Fitting a nanobody to a RepL domain protein

How can one binder cover an oily surface while also satisfying the charges around it? This site on the plasmid replication protein RepL domain-containing protein from Clostridium perfringens is mostly helical, with leucine, isoleucine and aromatic side chains set among both basic and acidic ones. The binder is a nanobody, and all its structures and binding outcomes here come from computation, not measurement.

Target sequence: MDKNIKLSREELHVINRNIKSVQMKFRAISVFEFIKCEIIKNNGILKMTIKDINDLYKDKYYKFSYSVMRRIIDELIKLNLIKVIICENKRAFCLGKYN

Starting nanobody: QVQLVESGGGLVQAGGSLRLSCAASGRTISNFQMGWYRQAPGKQRELVAAIIEDIVTKYGDFVKGRFTISRGNAKNTVYLQMNSLSVEDTAVYYCAAAEELSVWHLLKGPEAYDYWGQGTQVTVSS

Predicted structure:
């Protein structure tokens, strides 16, 4: 059962101001909402690779190529919407400063 | 249990303007994604405009800057300002609302929306 976890007004403004491509803007919104939900479900730390995230996303929504998903996630990191951390010697994701 | 009611349609001469309104009832939709679609006879329903909150907007390619989607202060009403109308804009215009964003970016079609209005006719005469 999916949760109604929505982006804040601040998060939407950051995306709207900094991503000019309409396609990338909507991709960023959708993927960030998904990742934010997964981070929250995992108590603030999402221990998944980009490939794992893409595999889970495609089961629920749409299959992007790895390179497209990576580009989307790189934008989210660049905008400080999510952060990369090291957890148990592996990369993980947590929410950025707009949370 | 959301009901969407469109208004503001009608007959207008080419080059003219119309402002469509969509009001929601049943419950608050202030945080829903809202959009306008249109359908001419014999054609598929196509995106005119969409808005997330009152911040992020998208328009169909045929709009070419002529239309503006906006949202009322309480966000329970969405508007479509239509300028420089041409005969090709003749269609039934539908308001739509989505509670979730999950498929919006991929489909850009009507299946992204959970609720629909009954439509309002816009007829542009030459």
């Amino acid at each position: 059962m999916d949760k109604n976890i929505k982006l804040s007004r601040e998060e939407l403004h950051v995306i709207n101001r900094n991503i000019k491509s309409v396609q990338m803007k909507f991709r960023a919104i959708s993927v960030f909402e998904f990742i934010k939900c997964e981070i929250i479900k995992n108590n603030g730390i999402l221990k998944m690779t980009i490939k794992d995230i893409n595999d889970l996303y495609k089961d629920k929504y749409y299959k992007f190529s790895y390179s497209v998903m990576r580009r989307i996630i790189d934008e989210l990191i660049k905008l400080n919407l999510i952060k990369v951390i090291i957890c148990e010697n592996k990369r993980a994701f947590c929410l950025g400063k707009y949370n | 249990q959301v009901q969407l009611v469109e208004s503001g349609g009608g007959l207008v001469q080419a080059g003219g303007s119309l402002r469509l309104s969509c009001a929601a009832s049943g419950r608050t939709i202030s945080n829903f994604q809202m959009g306008w679609y249109r359908q001419a006879p014999g054609k598929q329903r196509e995106l005119v405009a969409a808005i997330i909150e009152d911040i992020v907007t998208k328009y169909g390619d045929f709009v070419k800057g002529r239309f503006t989607i906006s949202r009322g202060n309480a966000k329970n009403t969405v508007y479509l300002q239509m300028n420089s109308l041409s005969v090709e804009d003749t269609a039934v215009y539908y308001c739509a609302a989505a509670e979730e964003l999950s498929v919006w970016h991929l489909l850009k079609g009507p299946e992204a929306y959970d609720y629909w209005g009954q439509g309002t006719q816009v007829t542009v005469s030459s």

Residues are numbered sequentially along each chain, with no antibody scheme. Of the nanobody's three binding loops, CDR1 starts out touching target Lys6. CDR2 covers target Leu12, Phe26 and Ile29 and pairs two acids with target Arg9, while CDR3 reaches target Phe26, Glu33, Tyr61 and their neighbours. Every edit is in the binder, and each mutant is made from and compared with the baseline, the best design so far.

Would D54E, in CDR2, be worth keeping? No, predicted binding declines. Binder Asp54 forms a salt bridge with target Arg9, and with glutamate there the complex cannot be modelled reliably. The charge is the same, so the extra methylene may put the carboxylate out of position.

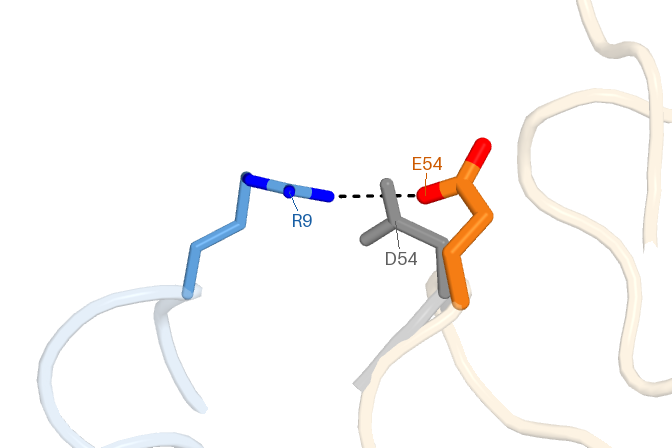
D54E beside target Arg9, with the old side chain in gray, the new one in orange and the target in blue. These views use one predicted model apiece and draw its polar contacts as dashes; some don't hold up in repeat predictions, and the text doesn't count them.

Is it true that I55N/V56T/E99D/L106I changes binding very little? No, predicted binding deteriorates sharply. In CDR2, Ile55 lies against target Arg9, Leu12, His13 and Asn16, and Val56 against target Asn16, Lys25, Phe26 and Ile29. In CDR3, Glu99 has a backbone hydrogen bond to target Lys6, and Leu106 meets target Tyr61 and Tyr62. The mutant has no dependable placement. Making two packed side chains polar is a plausible cause, but the four effects cannot be separated.

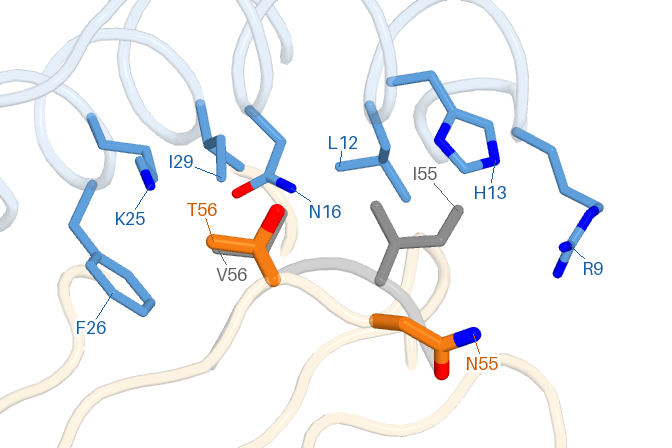
I55N and V56T overlaid on the baseline pose, near target Leu12, His13, Asn16, Phe26 and Ile29.

Does I55V alone gain or lose affinity? It is predicted to lose a great deal, and no convincing complex emerges. Valine keeps the hydrophobic, branched character of isoleucine but has one carbon fewer. This suggests that binder position 55 needs enough reach to fill the surface between target Arg9, Leu12, His13 and Asn16.

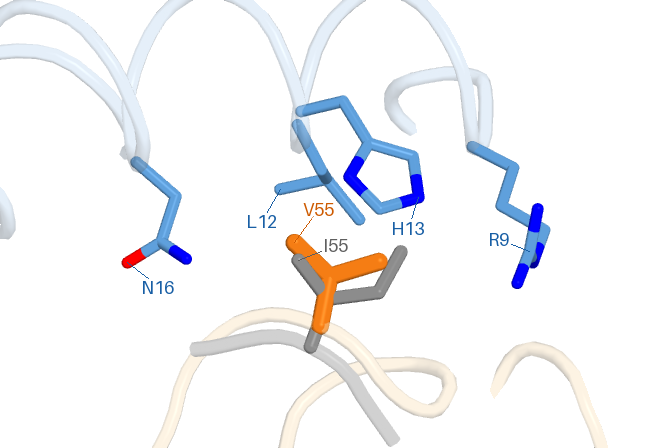
I55V among target Arg9, Leu12, His13 and Asn16.

If V103A, in CDR3, were the only difference, would binding stay the same? Yes, it is expected to stay about level. Binder Val103 only grazes target Tyr61, whereas the alanine sits against target Phe26, Ile29 and Ser30, and binder Leu106 also reaches that phenylalanine. The new contacts bring no clear advantage, so the baseline stands.

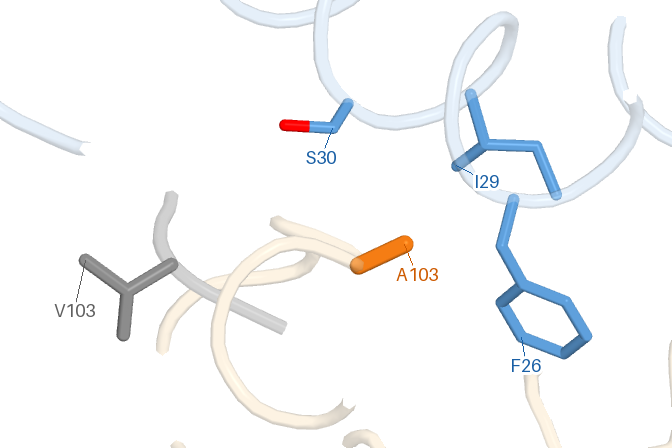
V103A with target Phe26, Ile29 and Ser30, the old binder overlaid on the new pose.

Which way does Q33L/T57S/V103A/W104Y shift affinity? Upward, the model predicts, and this mutant becomes the baseline. In CDR1, neither Gln33 nor Leu33 holds a lasting contact. Binder Ser57 brushes target Val22 as well as the Phe26 that threonine brushed, and binder Ala103 loses valine's faint touch on target Tyr61. Binder Trp104 rested on target Phe26, while the smaller tyrosine just reaches target Ser30. These contacts do not explain the gain, and no single edit can claim it.

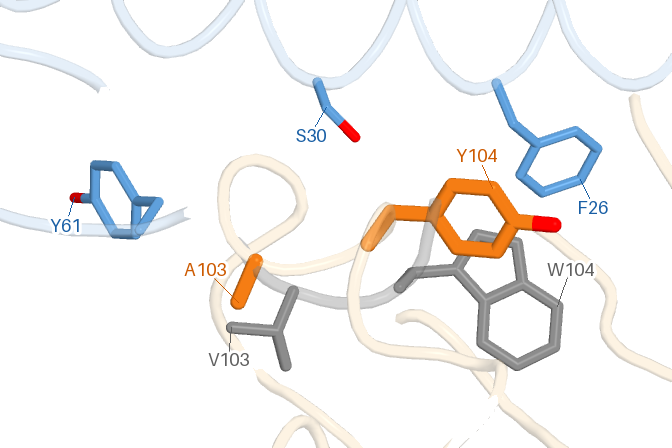
V103A and W104Y with target Phe26, Ser30 and Tyr61.

Is I52L/I55T/V56T/K58Y beneficial, detrimental or neutral? Strongly detrimental to predicted binding, with no trustworthy arrangement of the two chains. All four edits are in CDR2, where Ile52 covers target Leu12, Phe26 and Ile29, and binder Lys58 lies along target Val22 and Phe26. Threonines at binder positions 55 and 56 would bring hydroxyls into largely nonpolar packing, which probably costs something, though the other edits may share the blame.

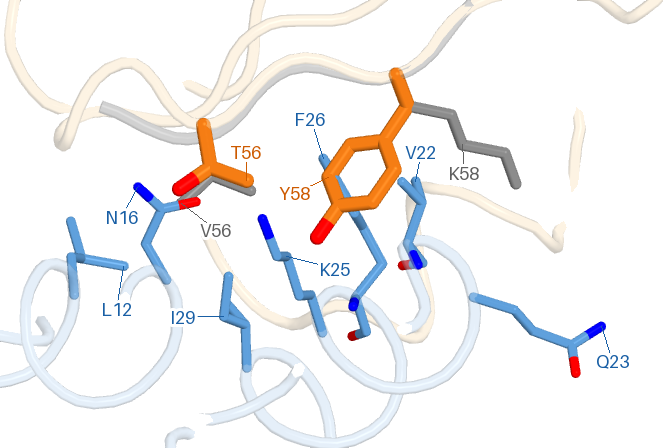
V56T and K58Y overlaid on the baseline pose, near target Asn16, Val22, Phe26 and Ile29.

Would L107V be worth adopting? Not especially; predicted binding hardly changes, and leucine stays. Neither side chain keeps a contact with the target from this CDR3 position, which may be why shortening it matters so little.

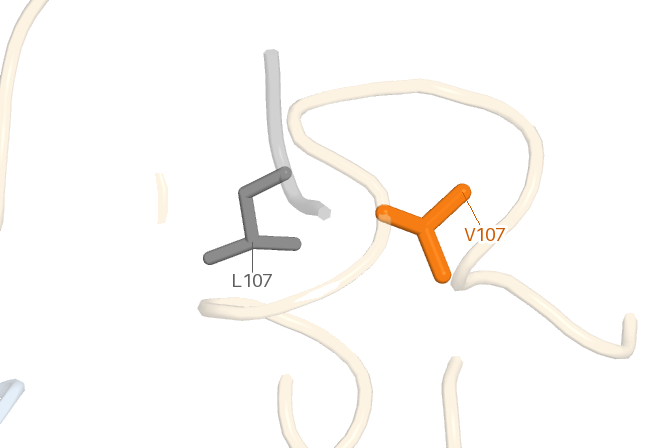
L107V, with the old binder overlaid on the new pose and no target residue near enough to draw.

Does V56L/S57T/L101A/S102N leave binding nearly unchanged? No, modelled binding deteriorates. Binder Leu56 adds target Leu12 and Lys25 to valine's contacts, while binder Thr57 only skims target Phe26. In CDR3, Ala101 gives up most of leucine's contact with target Glu33, and Asn102 touches that glutamate without serine's backbone hydrogen bond. Binder Ile52, Lys58 and Glu99 each lose a contact too, so the local gain may come at the expense of the wider fit.

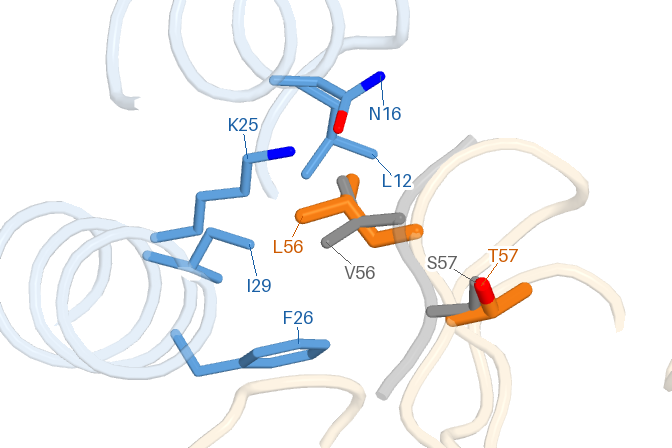
V56L and S57T with target Leu12, Asn16, Lys25, Phe26 and Ile29.

Does the CDR2 mutant E53P gain or lose affinity? It loses predicted affinity. Binder Glu53 forms a salt bridge with target Arg9 and leans on target Leu12; proline has no charge and scarcely reaches either. Binder Ile52 also parts from target Ile29, although binder Glu100 picks up target Asn4. The missing charge pair is a likely cause, perhaps compounded by proline's constrained backbone.

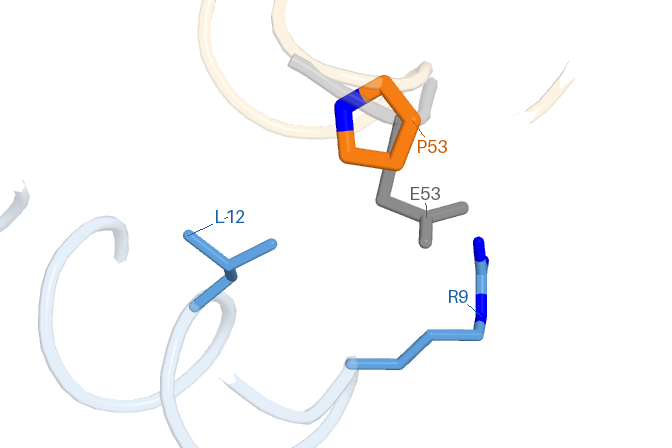
E53P beside target Arg9 and Leu12.

With N31S as the only change, would binding remain the same? Yes, the prediction is about the same, and Asn31 is retained. Both small polar side chains rest against target Lys6, so this CDR1 contact appears not to need the amide.

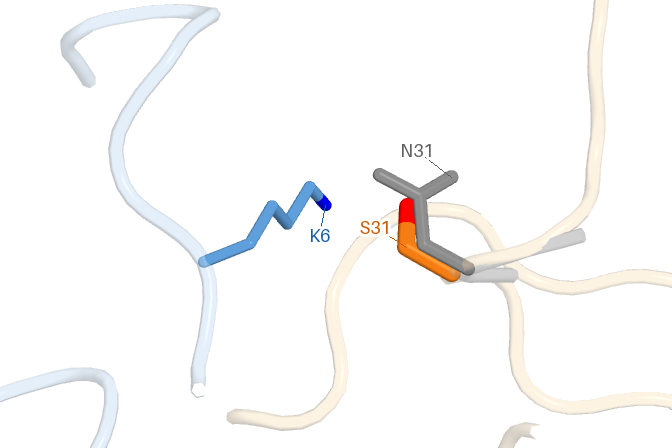
N31S next to target Lys6.

In which direction does E100D, in CDR3, move affinity? Upward in the prediction, and the edit joins the baseline. Binder Glu100 touched target Met1. The shorter aspartate forms a salt bridge with target Lys3 and both hydrogen-bonds to and lies against target Tyr61, which binder Ala103 now meets too. These gains seem to outweigh the nearby negative charge of target Glu33.

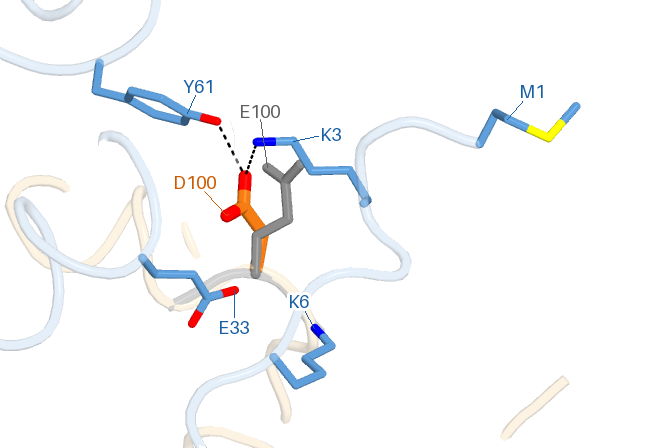
E100D with target Met1, Lys3, Lys6, Glu33 and Tyr61.

Which label fits H105L: beneficial, detrimental or neutral? Detrimental, by a wide predicted margin. Binder His105, in CDR3, sits against target Tyr62, and the leucine mutant cannot be placed with any certainty. Leucine lacks both the flat ring and the hydrogen-bonding nitrogens of histidine, and either could matter.

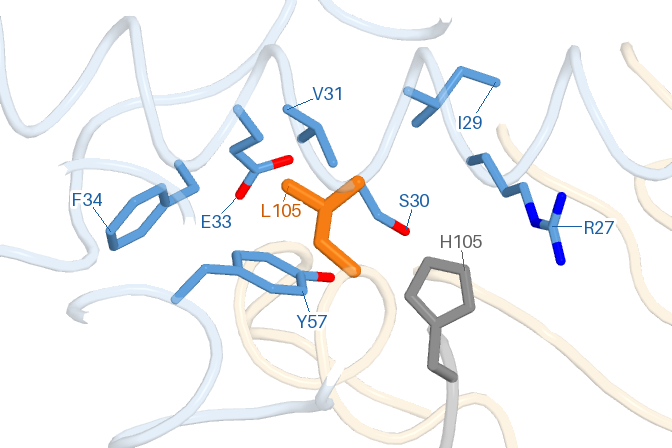
H105L overlaid on the baseline pose, with target Arg27, Ser30, Glu33, Phe34 and Tyr57.

Would A98L, at the base of CDR3, be worth keeping? Yes, computed binding improves, and the edit is carried forward. Neither alanine nor leucine holds a contact with the target here, yet binder Leu33 now meets target Phe26, and backbone hydrogen bonds link binder Asn31 to target Lys6 and binder Tyr104 to target Ser30. The larger side chain may act indirectly, bracing the loops in a better-fitting shape.

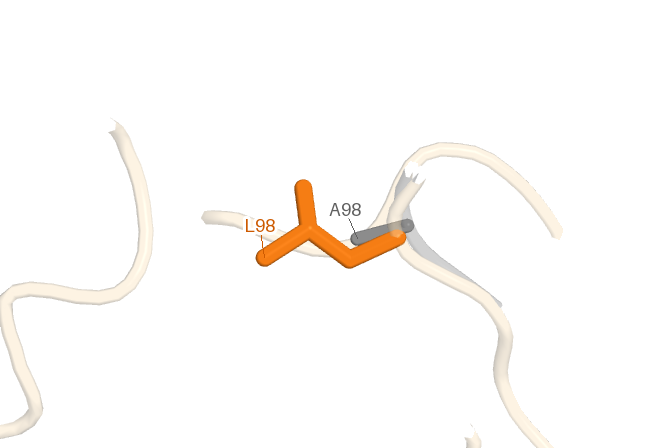
A98L, with no target residue close enough to be shown.

Is it true that H105R makes little difference? No, predicted binding falls steeply, and no reliable complex replaces the one in which binder His105 meets target Tyr62. Arginine offers hydrogen bonds but is long, flexible and charged. Taken with the leucine result, this points to a preference for histidine's compact ring.

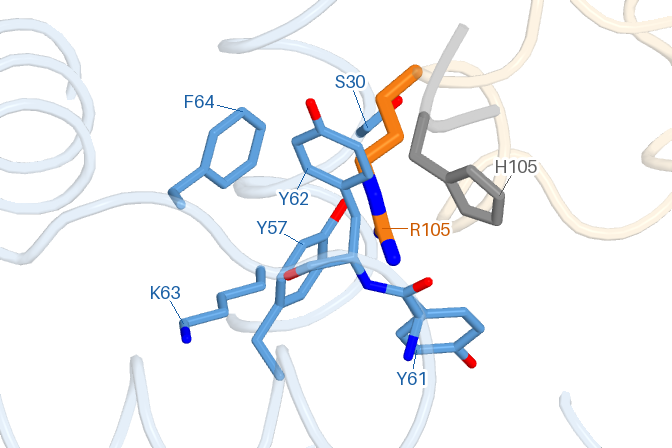
H105R overlaid on the baseline pose, with target Tyr57, Tyr61, Tyr62, Lys63 and Phe64.

Does L101F, in CDR3, gain or lose affinity? It is expected to lose affinity. Phenylalanine keeps leucine's contacts with target Ile29, Ser30 and Glu33 and adds target Lys6. However, binder Ser102 and Tyr104 lose their hydrogen bonds to target Ser30, while making other contacts. The bulkier ring seems to nudge the loop into a less favorable arrangement.

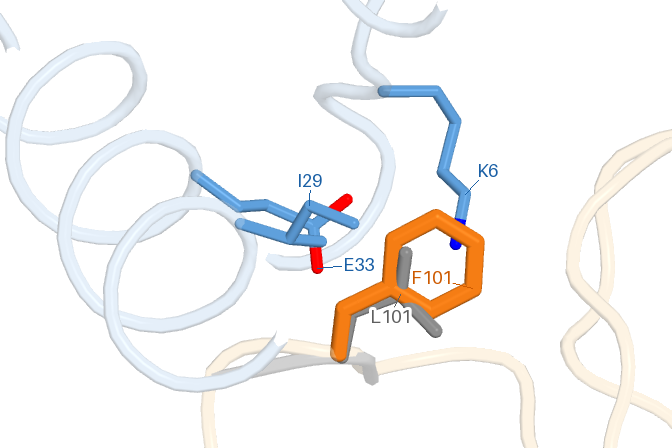
L101F with target Lys6, Ile29 and Glu33.

If S102N were the sole change, would binding hold steady? No, it is predicted to drop greatly. Binder Ser102 hydrogen-bonds to the target backbone at Ser30 and Phe34 and has a backbone hydrogen bond with target Tyr57. Asparagine bonds to target Ser30 and Glu33 but loses the other two partners. The nanobody shifts, giving up contacts with target Lys6 and Phe26, which suggests that the amide is too large for serine's niche.

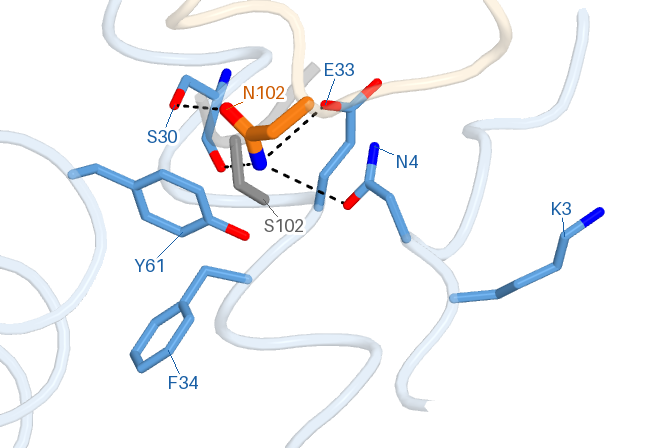
S102N with target Ser30, Glu33, Phe34 and Tyr61.

Which way does N31D/K58Y/D100T/L101S push affinity? Far downward, as modelled. Binder Asp31 keeps only the backbone hydrogen bond to target Lys6, and binder Tyr58 covers the same residues as lysine. Binder Thr100 trades target Tyr61 for other hydrogen-bond partners, and binder Ser101 loses leucine's contact with target Ile29. The bond from binder Ser102 to the target Ser30 backbone also goes. A disturbed CDR3 is a reasonable explanation, though no edit is isolated.

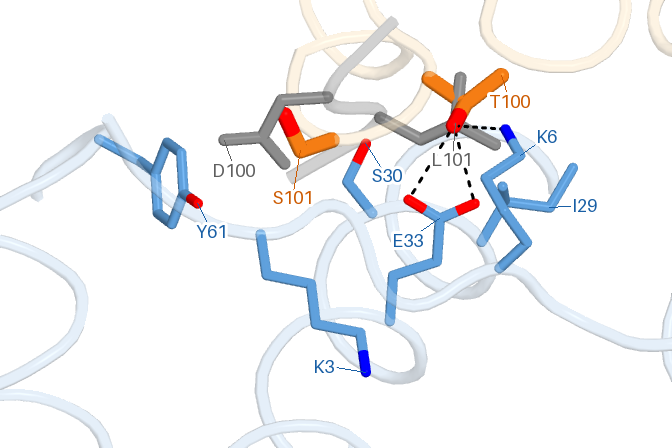
D100T and L101S with target Lys6, Ile29, Ser30, Glu33 and Tyr61.

Is E53D/S57L/K58F/E99T beneficial, detrimental or neutral? Heavily detrimental, according to the prediction. Binder Asp53 still pairs with target Arg9 but leaves target Leu12, binder Phe58 keeps lysine's partners, and binder Thr99 loses the backbone hydrogen bond to target Lys6. Binder Leu57 reaches target Asn16, Lys25, Phe26 and Ile29, while the nanobody moves and its Ile52 comes off the last two. Leucine may be displacing an existing fit, but any of the edits could contribute.

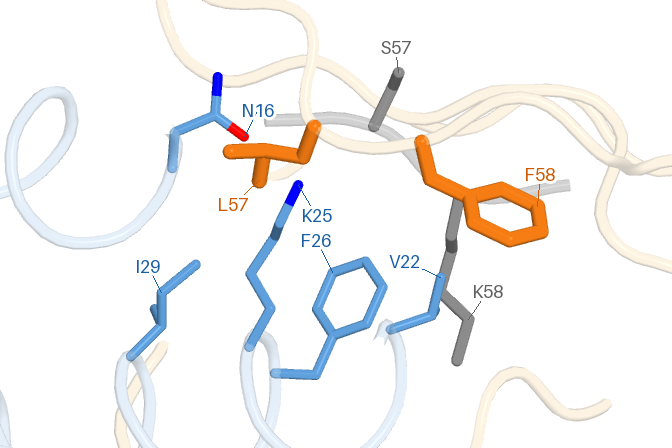
S57L and K58F with target Asn16, Val22, Lys25, Phe26 and Ile29.

Which design comes out best overall? It is the one carrying Q33L/T57S/A98L/E100D/V103A/W104Y. Its predicted binding is far better than that of the starting nanobody, and its interface is modelled with confidence.

Final sequence: QVQLVESGGGLVQAGGSLRLSCAASGRTISNFLMGWYRQAPGKQRELVAAIIEDIVSKYGDFVKGRFTISRGNAKNTVYLQMNSLSVEDTAVYYCAALEDLSAYHLLKGPEAYDYWGQGTQVTVSS

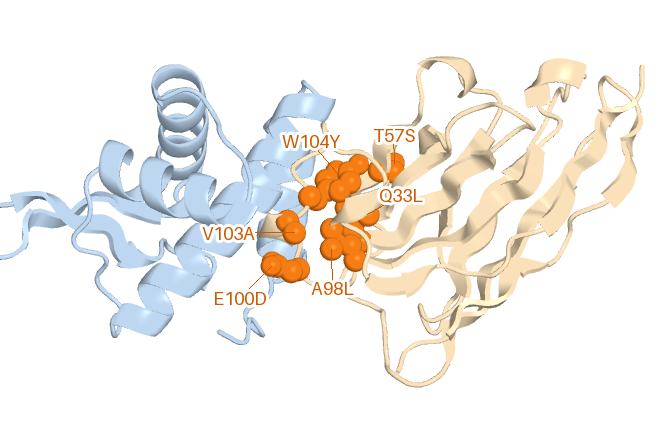
The final complex, with the target in pale blue, the binder in pale orange and the side chains that differ from the start as orange spheres.

What does this target want from a binder? In CDR2, the predictions favor branched hydrophobic side chains, Ile52, Ile55 and Val56, over target Leu12, Phe26 and Ile29, with the full length of isoleucine at 55. Beside them, they favor the binder acids Glu53 and Asp54 facing target Arg9.

In CDR3, they favor a short acid at 100 against target Tyr61, leucine at 101 against target Ile29, a small hydroxyl at 102 to bond with the target backbone, and histidine at 105 beside target Tyr62. Binder Leu98 appears to support the interface indirectly, while binder positions 31, 103 and 107 tolerate the smaller residues tried.

The predictions argue against shortening binder Ile55, putting proline at 53, replacing histidine at 105 with leucine or arginine, and enlarging the side chains at 54, 101 or 102. Polar residues in the CDR2 hydrophobic cluster also look unfavorable, although that evidence comes only from combined edits.